A binder for this site on bacterial 6-carboxy-5,6,7,8-tetrahydropterin synthase faced a mixed chemical problem. Aromatic and aliphatic side chains lay among amides and charged groups, so covering the nonpolar surface risked stripping water from polar neighbors that would then need new partners.

The target sequence was: MKKRLTKIELFKQAMNFSAGHFTIFSDSERENLHGHSFSVYVMFEAEVTNNGMTFDYGIYKEIILNICQFLDEVFLLPLKNPYLKIEEFDEYIYALFNGGKEKIPFLKRDVKLLPVRNITVEELSHWFLQQLLVNVQENQEHLIQTIEVKIFSGPGQSGSSFWSKK

The starting design, a 76-residue minibinder, was: MTAEEIGRRMLQMLVQERSRQEIKDALAGGMDPDDLEELVDQFYPIPLANAPPASKETLLRNMVRRVRELRERRRQ

This is the structural model for those sequences.
Amino acid sequence: MKKRLTKIELFKQAMNFSAGHFTIFSDSERENLHGHSFSVYVMFEAEVTNNGMTFDYGIYKEIILNICQFLDEVFLLPLKNPYLKIEEFDEYIYALFNGGKEKIPFLKRDVKLLPVRNITVEELSHWFLQQLLVNVQENQEHLIQTIEVKIFSGPGQSGSSFWSKK
Amino acid sequence: MTAEEIGRRMLQMLVQERSRQEIKDALAGGMDPDDLEELVDQFYPIPLANAPPASKETLLRNMVRRVRELRERRRQ
């Protein structure tokens, strides 16, 4: 018989970050620079043990908050987009677009470079999920069946990514 | 370098808030470049400066496991 599963949802008010970005549509089209107050929802589907509990999910609340703090009050740039080149020089990061016709300078401290293809809720939710997965404790990973990360760019607008146990 | 040495070196550099490129340069002799890129993409930039010791131990264990997985994949 399969063990009973439950869903533990972590969606606290503090699980948010404000960040600038733009979406890239092609080699010559992108949004203007703008930003969102992103909200983060995390769900663990996990086995309930004989003691009527899953695991100490409080450590994951701290991990989620730390990732949110890392992304907060910065401009996000994608390292893996084929149409955007990133160049570093002294204290600056330059984002080059449209075959080099557009050059956007940033101070290094104002930017976070993410190994994603685009700064979209699809890619942010996936990246965020990967950061959670590397923090899963060995003694807990056997209990966890799925993890969902959902990132909202605003009310009613979100993207999700899922991990499932094999 | 052993997988343990790679993991410890990377964790140390993450705690010191070293850049992505500095980490890649420091580990370049220990891994295939494509495997290193994948490792760094997975574990950088985790904010560790204020992380509790249990989180750092978990990350080290997961880094070492990942290095071993990548090396086994390359043999196949």
């Amino acid at each position: 018989m399969k063990k009973r599963l439950t869903k533990i949802e972590l969606f606290k008010q503090a699980m948010n970050f404000s960040a600038g970005h733009f979406t890239i549509f092609s080699d010559s089209e992108r949004e203007n620079l703008h930003g969102h107050s992103f909200s983060v929802y995390v769900m663990f589907e996990a086995e309930v043990t004989n003691n009527g509990m899953t695991f100490d999910y409080g450590i994951y609340k701290e991990i989620i908050l730390n990732i949110c703090q890392f992304l907060d009050e910065v401009f996000l740039l994608p390292l893996k987009n084929p149409y955007l080149k990133i160049e570093e020089f002294d204290e600056y990061i330059y984002a080059l677009f449209n075959g080099g016709k557009e050059k956007i300078p940033f101070l290094k401290r104002d930017v976070k470079l993410l190994p994603v293809r685009n700064i979209t809720v699809e890619e942010l939710s996936h990246w965020f999920l990967q950061q959670l997965l590397v923090n899963v404790q060995e003694n807990q990973e056997h209990l966890i069946q799925t993890i969902e990360v959902k990132i909202f760019s605003g009310p009613g607008q979100s993207g999700s990514s899922f991990w499932s146990k094999k | 370098m052993t997988a343990e040495e790679i993991g410890r070196r990377m964790l140390q550099m993450l705690v010191q808030e070293r850049s992505r490129q500095e980490i890649k340069d420091a580990l370049a002799g220990g891994m295939d470049p494509d495997d290193l890129e994948e490792l760094v993409d997975q574990f950088y930039p985790i904010p560790l400066a204020n992380a509790p010791p249990a989180s750092k131990e978990t990350l080290l264990r997961n880094m070492v496991r990942r290095v071993r997985e990548l090396r086994e994949r390359r043999r196949q």

All structures and binding outcomes here were computed, and none was measured. Each variant was compared with the reference, meaning the best design up to that point.

The first mutation, L59A, shortened a leucine in binder helix 4 that rested against target V134. In terms of predicted binding, it was a step backward from the reference. The variant could not be placed reliably on the target, so any explanation was tentative, but a lone methyl group may have offered too little nonpolar surface.

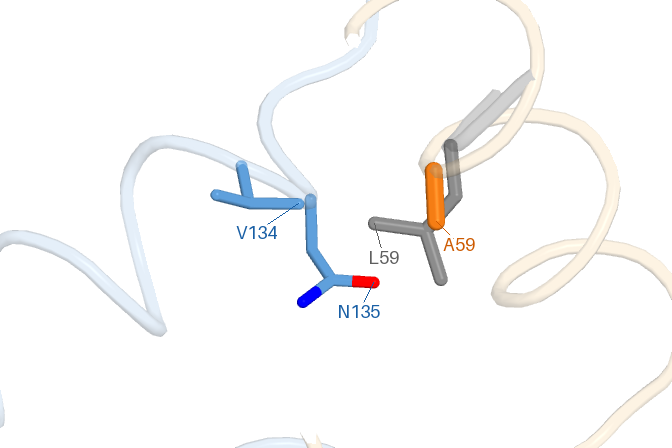
L59A is shown near target V134 and N135, with the old side chain gray, the new one orange and target residues blue. Each close-up shows one of several predicted models, with close polar atoms joined by dashes; some don't hold up in repeat predictions, and the text doesn't count them.

D41Y replaced a helix 3 aspartate that formed a salt bridge with target K80 and touched target P115. The variant's affinity was estimated to be lower than that of the reference. No dependable binding arrangement emerged, although removing the charge that paired with the lysine was a plausible cause.

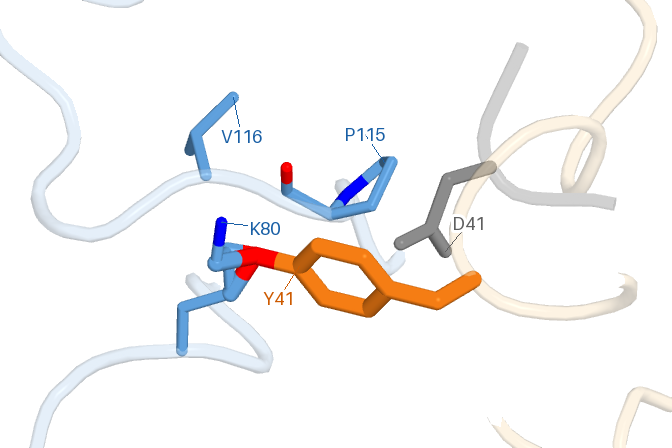
D41Y is shown with target K80, P115 and V116.

F43Y added a hydroxyl to a helix 3 ring that lay against target V134. In the predictions, it appeared to be neutral. Tyrosine kept the same contact, suggesting that the hydroxyl added nothing useful.

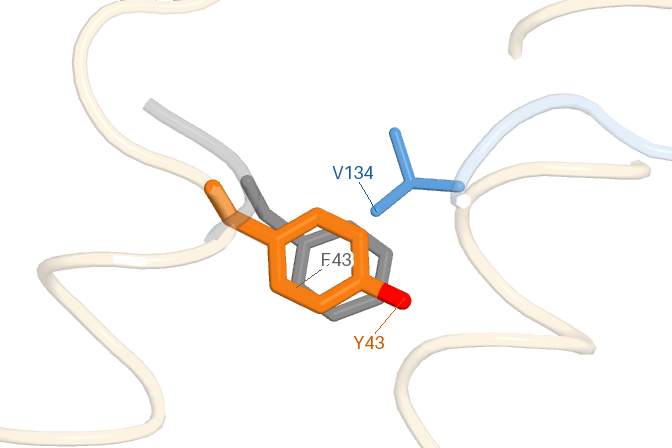
F43Y is shown beside target V134.

E37Y exchanged the binder's other salt-bridge partner for target K80, also in helix 3, for an aromatic residue. Its computed effect on binding was neutral. The tyrosine found no lasting partner, binder R61 stopped packing against target E138, and binder R20 no longer sat near the like charge of K80. Relief of that repulsion may have offset the lost contacts.

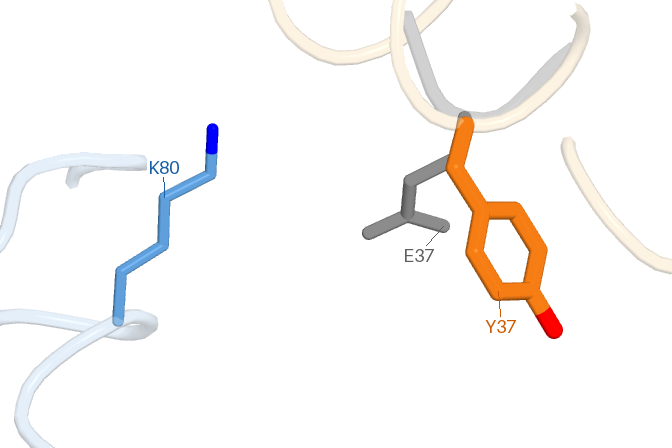
E37Y is shown beside target K80.

R65L removed a helix 4 arginine that paired with target E141. Modelled binding was on par with that of the reference. Leucine made no persistent contact with the target, so the salt bridge probably contributed little, as is common for ion pairs exposed to water.

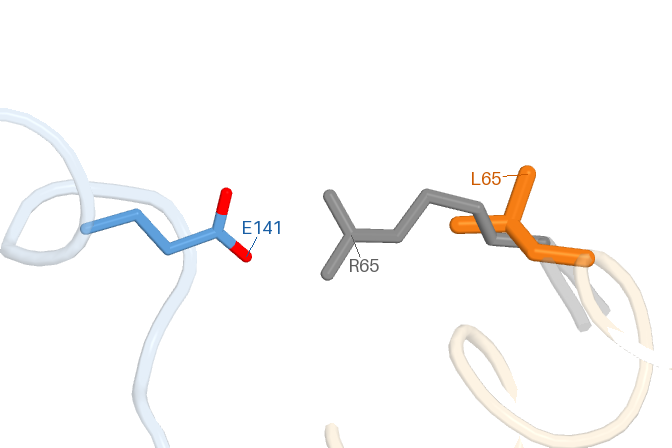
R65L is shown beside target E141.

D34E lengthened an acidic side chain in helix 3 that had no stable contact with the target. The prediction was no change from the reference. Glutamate likewise found no partner, which likely explained the result, although binder P45 picked up a contact with target P115.

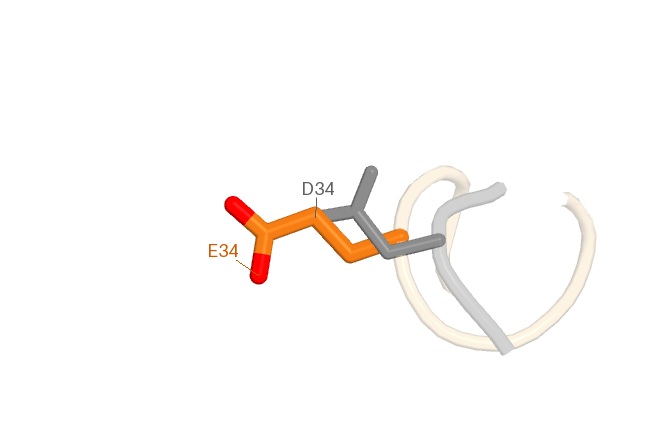
D34E is shown with no target residue close enough to draw.

L59F put an aromatic ring in place of the leucine that touched target V134. For predicted binding, this was neither a gain nor a loss. Phenylalanine still met V134, and binder N62 now packed there too, so the extra bulk seemed to be accommodated without benefit.

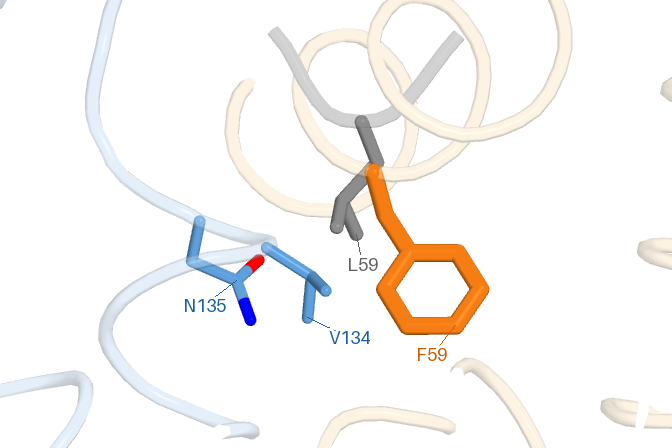
L59F is shown with target V134 and N135.

L59V replaced that same leucine, against target V134, with a shorter, beta-branched residue. Affinity was estimated to be higher than that of the reference, and L59V was carried forward. Valine retained the V134 contact, while binder P52 reached target I59 and binder S55 formed a hydrogen bond to target N135; binder D41 lost touch with target P115. Taken with the alanine and phenylalanine results, this suggested that valine kept enough nonpolar surface while letting helix 4 settle differently.

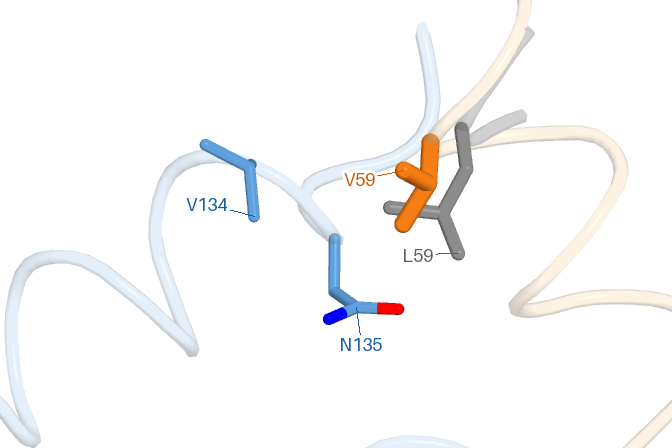
L59V is shown with target V134 and N135.

I46S changed a binder loop isoleucine that only grazed target Q131, V134 and N135. According to the calculations, it appeared to be neutral. Serine hydrogen-bonded to Q131, and binder R20 and D41 gained packing against target L79 and P115, respectively. However, binder P45, P47 and P52 each lost a contact, so gains and losses may have cancelled.

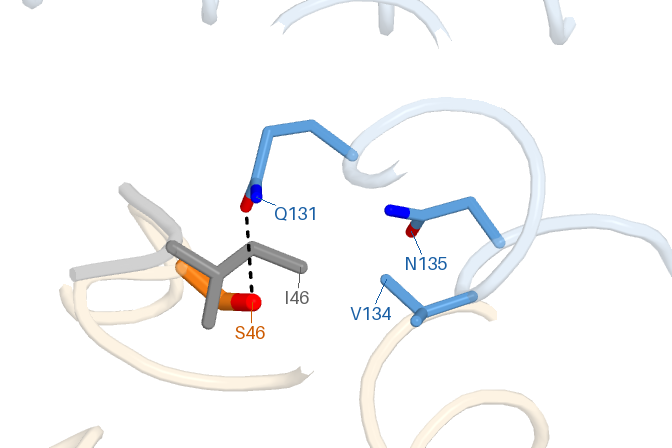
I46S is shown with target Q131, V134 and N135.

S55Q lengthened the helix 4 residue that hydrogen-bonded to target N135. Its predicted effect on binding was favorable, and the reference now carried L59V/S55Q. Glutamine kept the hydrogen bond and also packed against N135. Binder D41 regained target P115, while binder P52 and V59 lost their contacts with target I59 and V134. The longer side chain probably helped by covering more surface while still supplying a polar partner.

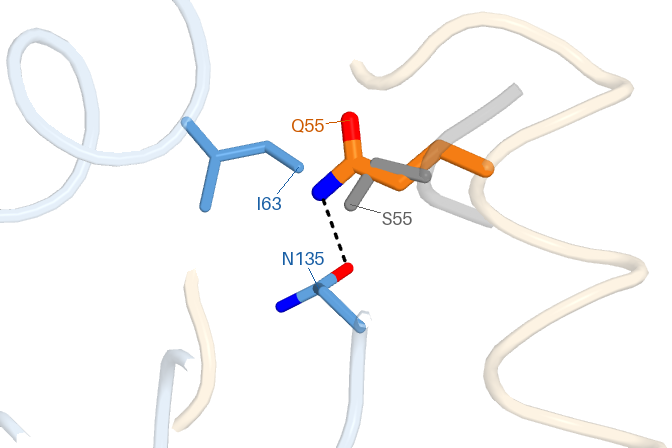
S55Q is shown with target I63 and N135.

N62K replaced a helix 4 asparagine that hydrogen-bonded to the backbone of target V134 and V136. Computed binding was worse than that of the reference. Lysine bonded to the backbone of target L133 and V136, touched V134 and formed a salt bridge with target E141. Meanwhile, binder R65 lost its own bridge to E141, and binder T58 lost its packing against target N135 and Q137. The new contacts apparently did not repay those they displaced.

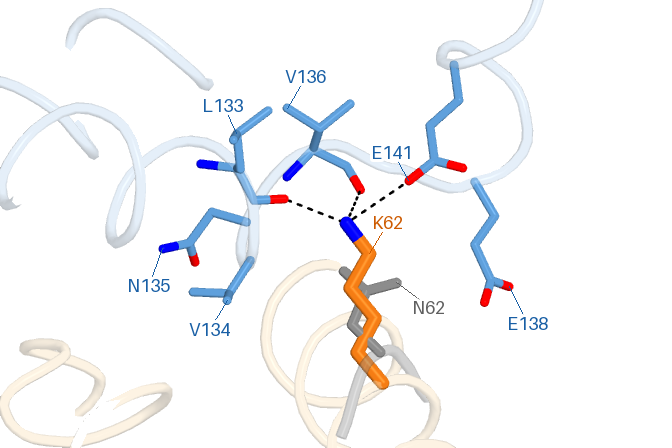
N62K is shown with target L133, V134, V136 and E141 among its neighbors.

Q55M substituted a thioether side chain for the glutamine that packed against target N135 and hydrogen-bonded to it. The prediction was a large regression from the reference. Methionine lay against target I63 instead, and both interactions with N135 were gone. Since serine and glutamine had each made the hydrogen bond, this position seemed to need a polar group.

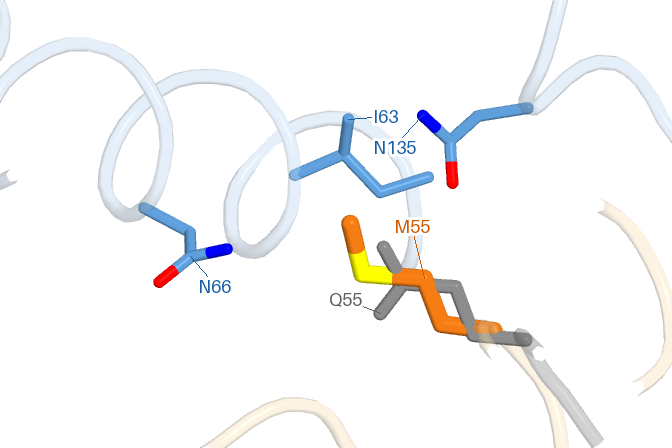
Q55M is shown with target I63, N66 and N135.

T58F placed a large ring where a helix 4 threonine nestled against target N135 and Q137. In terms of modelled binding, it was a long step backward. Phenylalanine kept only the Q137 contact, and binder N62 lost its hydrogen bond to the backbone of target V136. The ring may have been too bulky for the helix to sit as before.

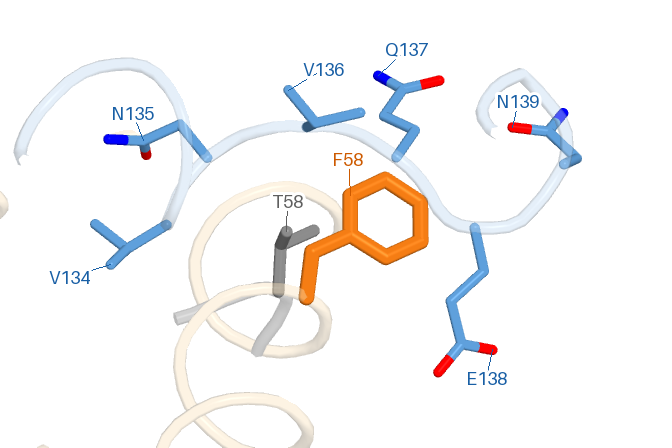
T58F is shown with the target stretch from V134 to N139.

R20Y replaced a helix 2 arginine that touched target L79 but held its positive charge near target K80. The variant's affinity was estimated to exceed that of the reference, which became L59V/S55Q/R20Y. Tyrosine preserved the L79 contact and hydrogen-bonded to K80. Binder Q42 gained a backbone hydrogen bond to target Q131 and packing against target V134, and binder Y44 met target P115. Trading charge repulsion for a compatible neutral side chain was a likely source of the gain.

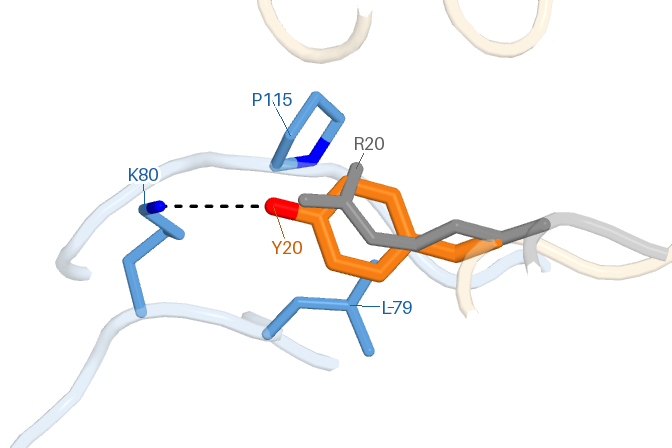
R20Y is shown with target L79, K80 and P115.

T58R introduced a long, charged side chain at the threonine lying against target N135 and Q137. In the predictions, it appeared to compromise binding severely. Arginine kept both contacts and added a hydrogen bond to the N135 backbone, while binder P47 lost target I67. These contacts did not readily explain so large a drop.

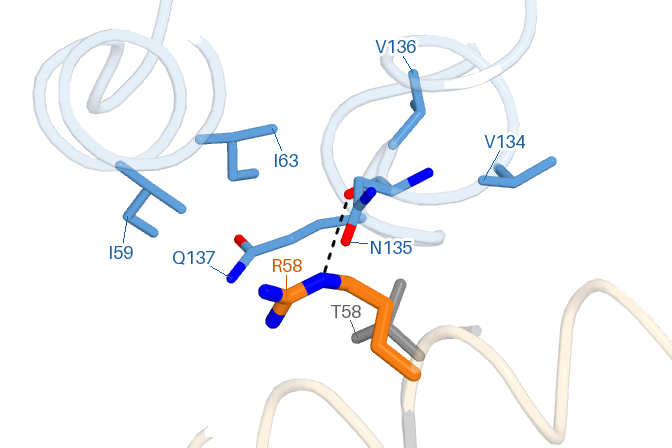
T58R is shown with target I59, I63 and V134 through Q137.

F43A removed the helix 3 ring that rested on target V134. The computed effect on binding was neutral. Alanine only brushed target Q131. Binder Y20 lost its hydrogen bond to target K80 but reached target P115, and binder Q42 met target Q130. The ring seemed dispensable, perhaps because other contacts adjusted.

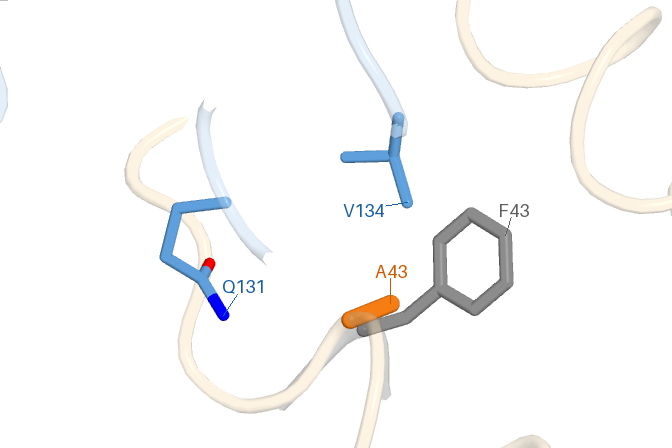
F43A is shown with target Q131 and V134.

T58L swapped the threonine against target N135 and Q137 for a larger aliphatic residue. Binding was expected to be worse than that of the reference. Leucine touched both residues and target E138, with which binder R61 gained packing and a salt bridge, but binder N62 again lost its bond to the target V136 backbone. All three replacements at this position were larger than threonine, which pointed to a limit on size.

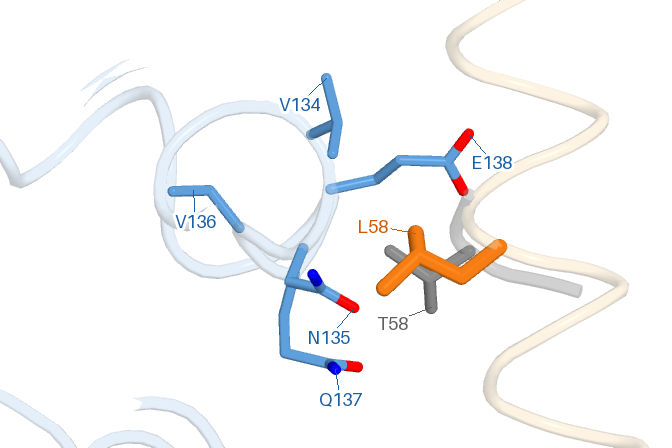
T58L is shown with the target stretch from V134 to E138.

F43L exchanged the ring against target V134 for an aliphatic side chain. The prediction showed no change from the reference. Leucine maintained the contact, and binder V59 gained packing against V134 as binder Q42 lost it. Like tyrosine and alanine, it suggested a tolerant position.

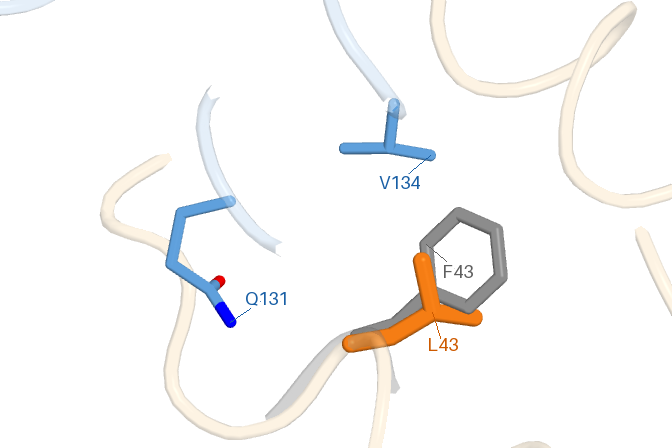
F43L is shown with target Q131 and V134.

The best design overall was R20Y/S55Q/L59V, which had a confidently modelled interface and was predicted to bind far better than the start.

Its sequence was: MTAEEIGRRMLQMLVQERSYQEIKDALAGGMDPDDLEELVDQFYPIPLANAPPAQKETVLRNMVRRVRELRERRRQ

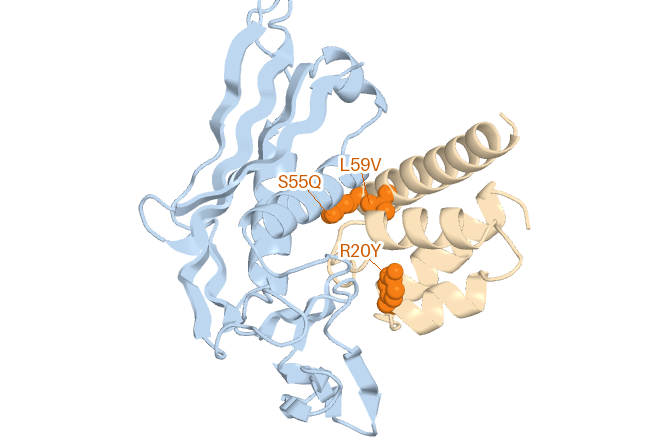
The whole final complex is shown with the target pale blue, the binder pale orange and the side chains that differ from the start as orange spheres.

The predictions favored a binder whose helix 4 fitted closely along target V134 to Q137. That meant a hydrogen-bonding glutamine at binder position 55, a small threonine at 58, a compact nonpolar valine at 59, and an asparagine at 62 to engage the target backbone. Near target L79 and K80, they favored tyrosine over arginine at binder position 20 and aspartate over tyrosine at 41. Binder Y44, P45 and P47 covered the nonpolar surface formed by target I67, F70, L114, P115 and W127, although no mutation tested them.

Binder positions 34, 37, 43, 46 and 65 tolerated the substitutions tried. The changes to avoid, by these predictions, were larger side chains at 58 and methionine at 55 above all, along with alanine at 59, lysine at 62 and tyrosine at 41. An added hydrogen bond or salt bridge did not ensure better predicted binding, and had to be weighed against the contacts lost elsewhere.